Shaping a nanobody against the RelE toxin of Morganella

How does a binder cover a surface that is both oily and charged? The site on our target, the addiction module toxin RelE from Morganella, is mostly helical and mixes hydrophobic side chains with lysines and acids. A partner has to bury the first kind without stranding the others away from water. Every structure and every effect on binding described here is inferred by computation, not observed in an experiment.

Target sequence: MPVHFSYTETFVISVKDSNVKKLFVAELIDDFEQRLTPYPEVCEVSKMLRSLGVNKYREFLSRNGYRIFYSVLKNSLNGYHVTAHALIHQRQDMQSLLFNRLLEY

Starting nanobody: QVQLQESGGGLVQAGGSLRLSCAVSGSTFNIKIMDWYRQAPGKQRELVASLITRSFAIYADSVKGRFTITRDNAKNTVYLQMNSLKPEDTAVYYCHAEKLINPRLGLLEGYWGQGTQVTVSS

Here is the predicted structure of the unmutated complex.
């Protein structure tokens, strides 16, 4: 079953705000897509966002301390659609950034 | 060596559309990033769009929502769909590829096409 990846404007902004090099972004995205392709729901639902009443986001943790918050939509005719919504580094204020980037405040 | 050949430029009225193509040939494995740049007369070359790996795209603010970068891996071709064109979009458009040449050191090498002229009349 095919897996389609898309990236929101919020994700793009979070990448720009992280000020990381293009090659690092390429490696991060390759790792993300490679690990999710065989099993898009492999990562757990975000416990932090669930505590705020939001259950649709899963967290992917990279080796370099970055988290990608993503959602999965399954369509039996078209396969899986994985949408990446935000990139957050562990040293950042995760609650504040998630509130501003994902909850539109 | 990587060779890039742009096509699809031309003259178009404001509000119109064009699709630019960039045919990629040569040693194409490990190309991680495909870009479109543009350069208007008397101005510095500026980034228009980047396609990082397979599907992650970043756009200049001036073209966001109007331009779309895509890739057809079967044809080794990268496209720039340009909609709602404005006279300010007039420039030579360049395809650019960034190839990972040393994974251990994280070294990228860039390759440029020859450019294609886009002219948007008012």
């Amino acid at each position: 079953m095919p897996v389609h990846f898309s990236y929101t404007e919020t994700f793009v902004i979070s990448v720009k705000d992280s000020n990381v090099k293009k090659l690092f972004v390429a490696e991060l995205i390759d790792d993300f897509e490679q690990r999710l392709t065989p099993y898009p729901e492999v990562c757990e639902v975000s416990k932090m966002l669930r505590s705020l009443g939001v259950n649709k986001y899963r967290e992917f943790l990279s080796r370099n301390g970055y988290r990608i918050f993503y959602s999965v939509l399954k369509n039996s005719l078209n396969g899986y659609h994985v949408t990446a919504h935000a990139l957050i580094h562990q040293r950042q204020d995760m609650q504040s950034l998630l509130f501003n980037r994902l909850l539109e405040y | 060596q990587v060779q890039l050949q742009e096509s699809g430029g031309g003259l178009v009225q404001a509000g119109g559309s064009l699709r630019l193509s960039c045919a990629v040939s040569g040693s194409t494995f490990n190309i991680k990033i495909m870009d479109w740049y543009r350069q208007a007369p008397g101005k510095q070359r500026e980034l228009v769009a980047s396609l990082i790996t397979r599907s992650f795209a970043i756009y200049a603010d001036s073209v966001k929502g109007r331009f779309t970068i895509t890739r057809d891996n079967a044809k080794n071709t990268v496209y720039l769909q340009m909609n709602s064109l404005k006279p300010e979009d007039t420039a030579v458009y360049y395809c650019h590829a960034e190839k990972l040449i040393n994974p251990r050191l994280g070294l990228l090498e860039g390759y440029w096409g020859q450019g294609t002229q886009v002219t948007v009349s008012s």

Numbering runs sequentially along each chain rather than following an antibody scheme. Mutations are always in the nanobody, and target residues are marked as such. Each variant is built on, and compared with, the best design so far, which we call the incumbent.

1. What happens when CDR1 takes the mutation I33D? It is predicted to be severely damaging. I33 packs against target K22, whereas the aspartate variant yields no reliable binding arrangement. An acid beside a lysine sounds attractive, but binder D35 and E98 already pair with that lysine, and a third acid plausibly crowds them while removing a hydrophobic contact.

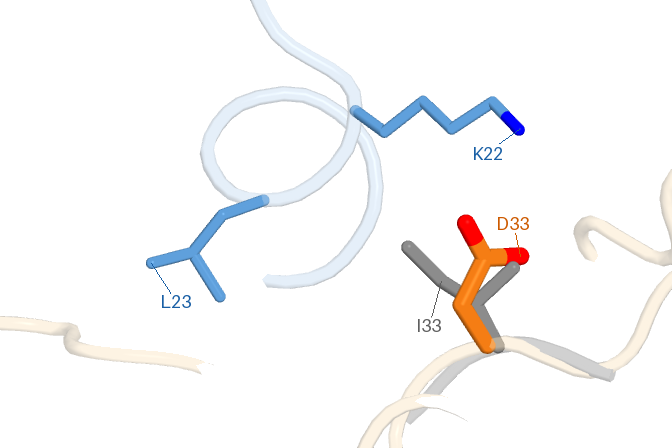
I33D laid onto the earlier pose near target K22 and L23, with the old side chain gray, the new one orange and target residues blue. The close-ups each come from a single predicted structure, whose polar contacts are dashed; a bond that most other predictions lack is treated as absent in the text.

2. How does G106R fare in CDR3? This variant is predicted to bind more tightly and becomes the incumbent. Glycine only grazes target L23, while arginine packs on target L23 and F24 and forms a salt bridge with target E27. Its long stem and charged tip seem to suit this mixed patch, although binder K32 loses its bridge to target D30.

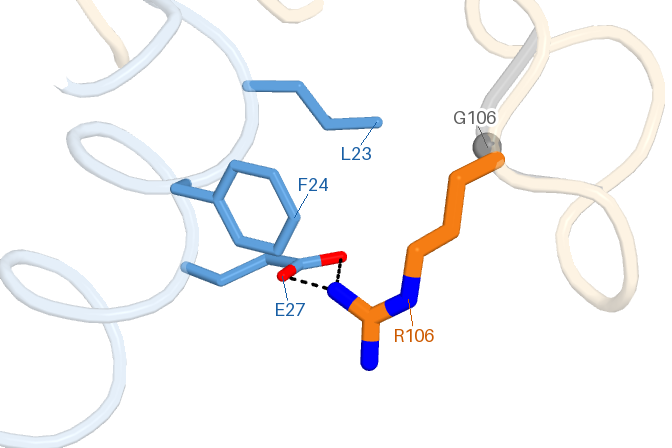
G106R with target L23, F24 and E27.

3. What if T53N and A57E in CDR2 accompany R106K? The prediction is much weaker binding. N53 hydrogen-bonds to the backbone of target A26 but loses threonine's contact with target D30. K106 keeps the bridge to target E27 yet leaves target F24, and position 57 still only brushes target V12. Binder R54 also loses its bridge to target E33. No one mutation can be blamed from this variant alone.

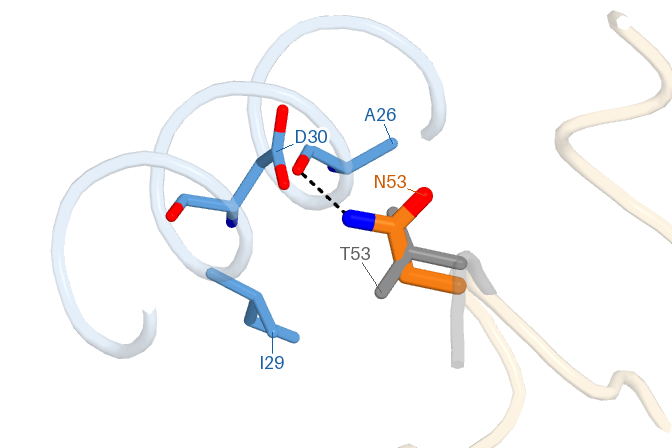
T53N with target A26, I29 and D30.

4. Where do S50L, F56I and Y59H, all in CDR2, take us? Together they are predicted to be very damaging. L50 replaces a hydrogen bond to target K22 with packing, and position 59 remains marginal to target K16. F56 touches target Y7, F11, V12, V15, V25 and I29, but isoleucine reaches none of the valines. Both the lost bond and the thinner packing may contribute.

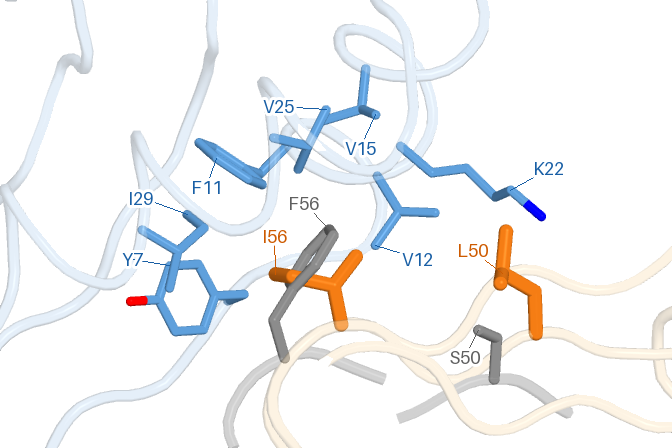
F56I and S50L with target Y7, F11, V12, V15, K22, V25 and I29.

5. What does T53R do? It is predicted to be tolerated, with no clear gain, so the incumbent stays. Arginine preserves threonine's packing on target A26 and D30, reaches target I29 and forms a salt bridge with D30. Perhaps the cost of immobilizing a flexible side chain cancels these additions.

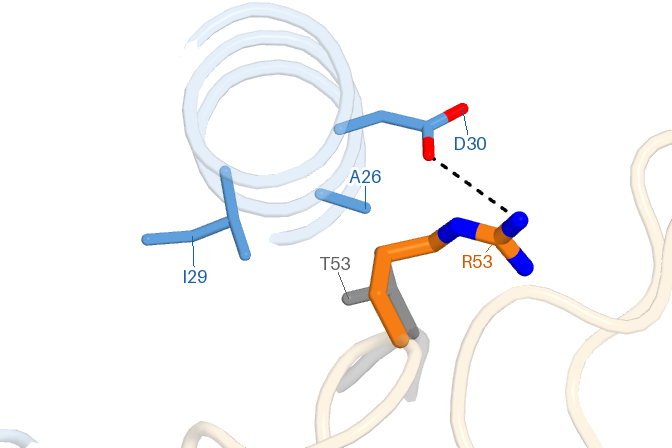
T53R with target A26, I29 and D30.

6. Does T28I in CDR1 make a difference? Predicted binding is essentially unchanged, and we keep threonine. Neither side chain makes a lasting contact with the target, so the added hydrophobic surface has nothing to bury itself against.

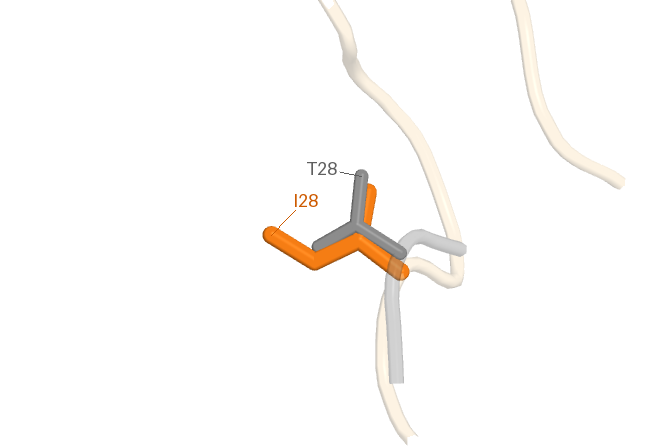
T28I, with no target residue close enough to draw.

7. And P103R in CDR3? This mutation is predicted to be neutral and is not retained. Neither proline nor arginine engages the target consistently, and a new charge presumably needs a partner within reach to matter.

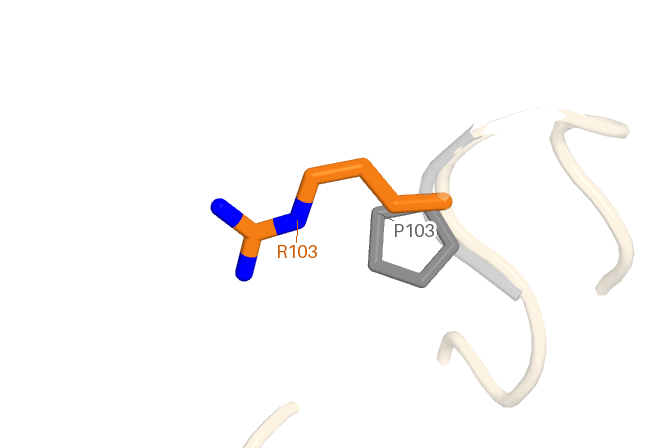
P103R, with no target residue near enough to show.

8. How does the interface respond to F56V? The variant is predicted to bind more weakly. Valine keeps target Y7 and I29 but gives up target F11, V12, V15 and V25. Binder K32 regains its bridge to target D30 without rescuing the result. This single mutation suggests that the patch needs the breadth of a ring as well as hydrophobicity.

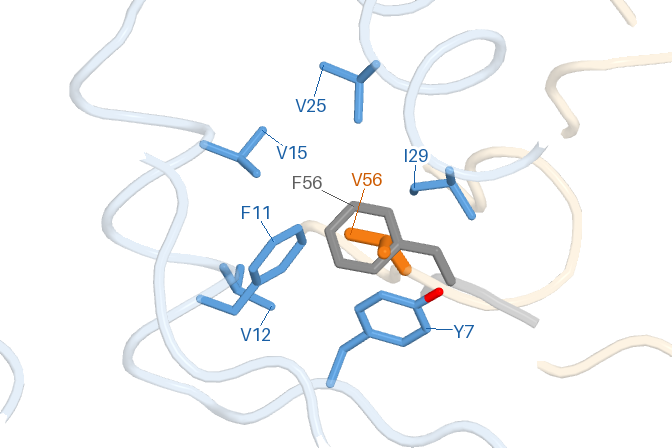
F56V with target Y7, F11, V12, V15, V25 and I29.

9. What follows from R106Y? The mutation is predicted to be damaging. Tyrosine packs on target L23 and E27, but arginine's salt bridge to E27 and its contact with target F24 both disappear. Bulk apparently cannot substitute for a positive charge here.

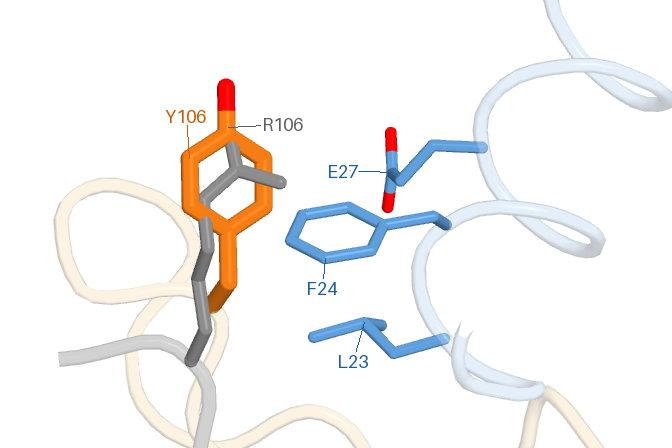
R106Y with target L23, F24 and E27.

10. What does T53N do by itself? It is predicted to bind far more weakly, so this mutation could account for the third variant's result. Asparagine stays against target A26 and loses target D30. Since arginine is tolerated, size is an unlikely cause. A short polar amide may offer less nonpolar surface than threonine's methyl or arginine's stem.

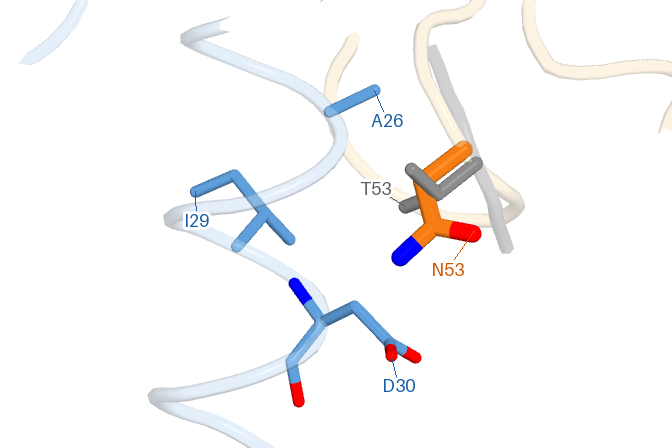
T53N alone, with target A26, I29 and D30.

11. How much does S55T matter in CDR2? It is predicted to be advantageous, giving a new incumbent. Threonine keeps serine's hydrogen bond to target E33 and also packs against that residue, probably through its extra methyl. Framework D61 of the binder gains a bridge to target K16. Binder T53 loses target D30, so losing that contact cannot by itself explain the asparagine result.

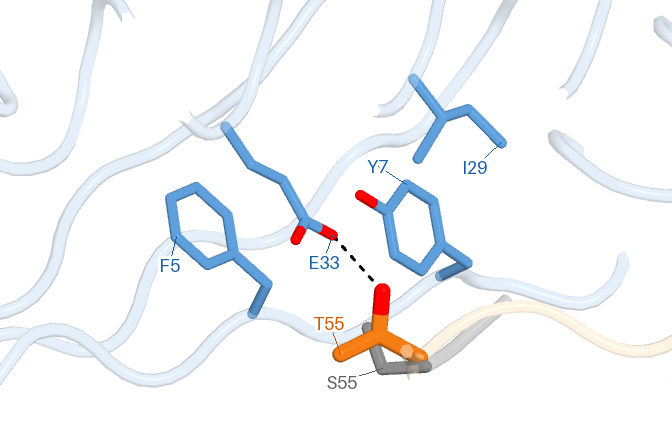
S55T with target F5, Y7, I29 and E33.

12. What comes of combining T55S and F56Y with E98D in CDR3? We get weaker predicted binding. S55 keeps its hydrogen bond but no longer packs on target E33, Y56 misses target V15, and the shorter D98 loses the bridge to target K22. Binder Y59 and D61 also let go of target K16. Undoing S55T probably contributes, though the effects are not separated.

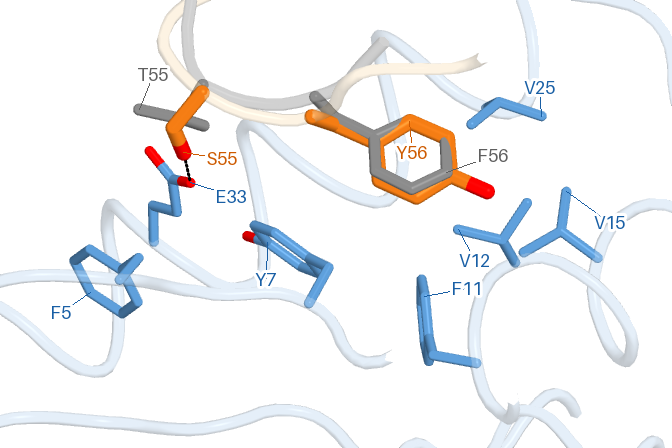
F56Y and T55S with target F5, Y7, F11, V12, V15, V25 and E33.

13. Suppose I33T and D35T in CDR1 join F56W: what then? The set is predicted to be severely damaging, and no trustworthy complex emerges. The incumbent uses I33 to pack on target K22, D35 to pair with its charge and F56 to cover the hydrophobic patch. All three are altered, and without a dependable structure we cannot say which matters most.

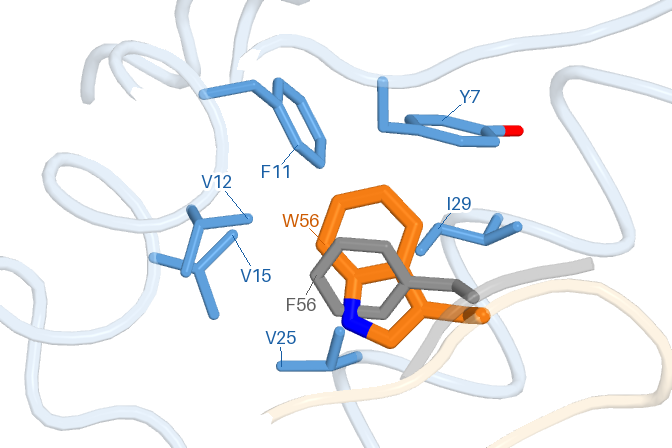
F56W laid onto the earlier pose, with target Y7, F11, V12, V15, V25 and I29.

14. What about I33W, A57I and E98D together? This variant is predicted to bind more tightly, and all three mutations enter the incumbent. Where isoleucine packs only on target K22, the broad tryptophan ring also covers target L23 and A26. I57 just brushes target V12, and its neighbor I58 now packs there. D98 gives up the bridge to K22, which is therefore dispensable in this setting. Tryptophan is a plausible source of the gain, but it is not tested alone.

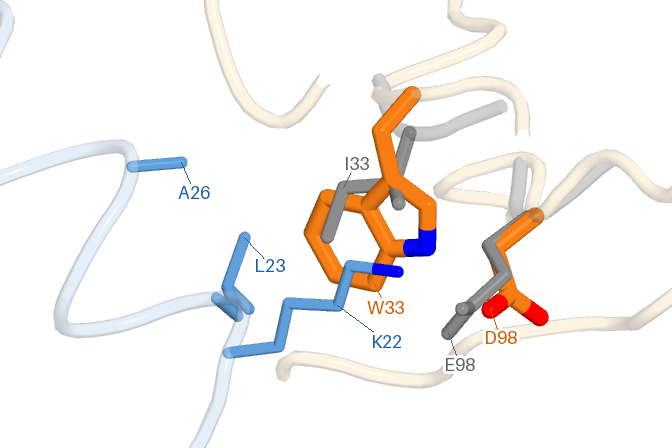
I33W and E98D with target K22, L23 and A26.

15. How do D35S, T55S and F56Y play out? A large loss of binding is predicted. S35 scarcely reaches target K22, whereas aspartate forms a salt bridge with it. S55 again stops packing on target E33, Y56 again misses target V15, and binder I58 leaves target V12. With position 98 already disengaged, the lysine may be left without an acidic partner, though the other mutations could share the blame.

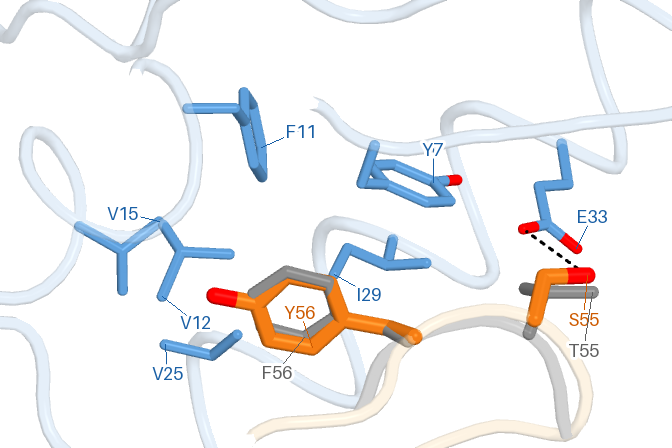
F56Y and T55S with target Y7, F11, V12, V15, V25, I29 and E33.

16. What is the effect of K32W in CDR1? It is predicted to be strongly damaging. K32 only skims target L23, and tryptophan finds no stable contact. Around target K22, binder S50 loses its hydrogen bond while binder D98 gains a salt bridge. These contacts do not readily explain so large an effect.

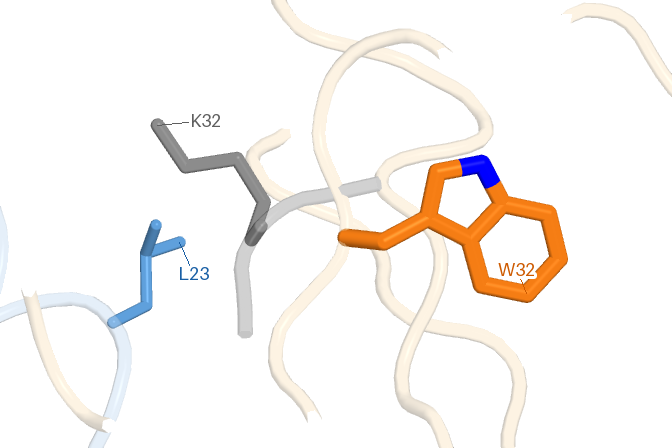
K32W with target L23.

17. What does R106V bring? Much weaker binding is predicted. Valine preserves the packing on target L23 but cannot form arginine's salt bridge to target E27. As with tyrosine, the missing charge is the likely cause, and valine lacks even tyrosine's contact with that glutamate.

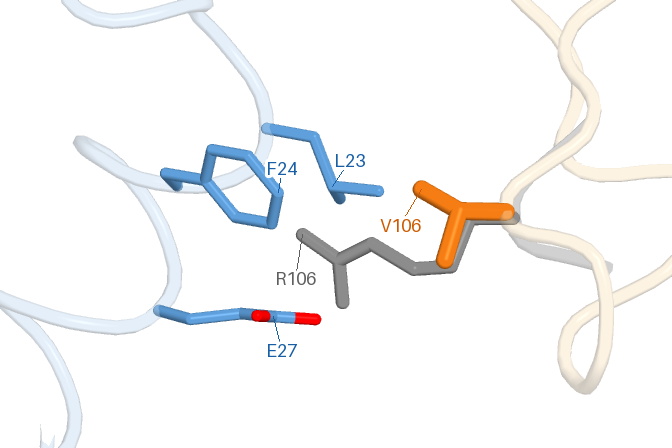
R106V with target L23, F24 and E27.

18. How do I52F and F56W in CDR2 combine with R106L? They are predicted to be highly damaging, leaving no credible binding arrangement. In the incumbent, I52 packs on target K22 and A26, F56 covers the hydrophobic patch and R106 pairs with target E27. Two larger rings may crowd the interface while leucine removes a charge, but these remain guesses.

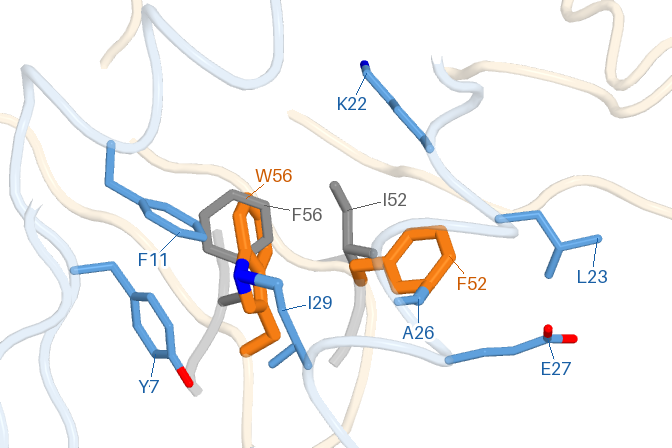
F56W and I52F laid out with target Y7, F11, K22, L23, A26, E27 and I29.

The best design overall is the fourteenth variant, which carries I33W, S55T, A57I, E98D and G106R. It is predicted to bind far more tightly than the starting nanobody, and its interface is modelled with confidence.

Final nanobody: QVQLQESGGGLVQAGGSLRLSCAVSGSTFNIKWMDWYRQAPGKQRELVASLITRTFIIYADSVKGRFTITRDNAKNTVYLQMNSLKPEDTAVYYCHADKLINPRLRLLEGYWGQGTQVTVSS

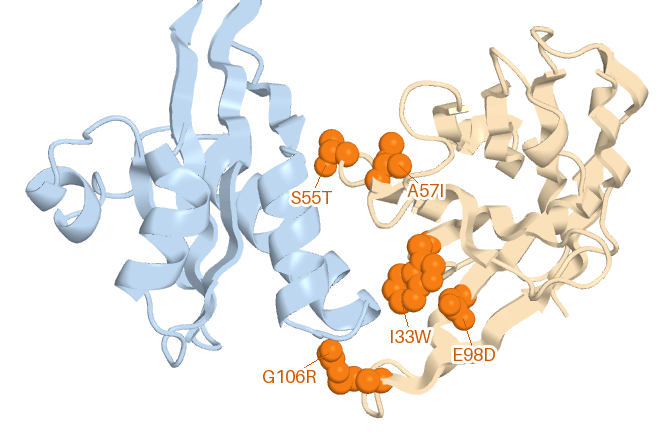
The final complex, with the target pale blue, the binder pale orange and side chains that differ from the start as orange spheres.

So what does this target want? The predictions favor phenylalanine at binder position 56, spread over target Y7, F11, V12, V15, V25 and I29. Around target K22 they favor hydrophobic packing from W33 and I52, an acid at 35 and a hydrogen bond from S50, although much of that evidence comes from combined mutations. Target E27 is best met by arginine at 106, and target E33 by threonine at 55, each offering a polar group together with nonpolar surface. Position 53 accepts threonine or arginine against target A26.

The predictions argue against aspartate at 33, asparagine at 53, tryptophan at 32, smaller aliphatic side chains at 56 and uncharged ones at 106. Tyrosine and tryptophan at 56 appear only in combinations that fare poorly, and the mutations at 28 and 103, which make no lasting contact with the target, offer no predicted gain.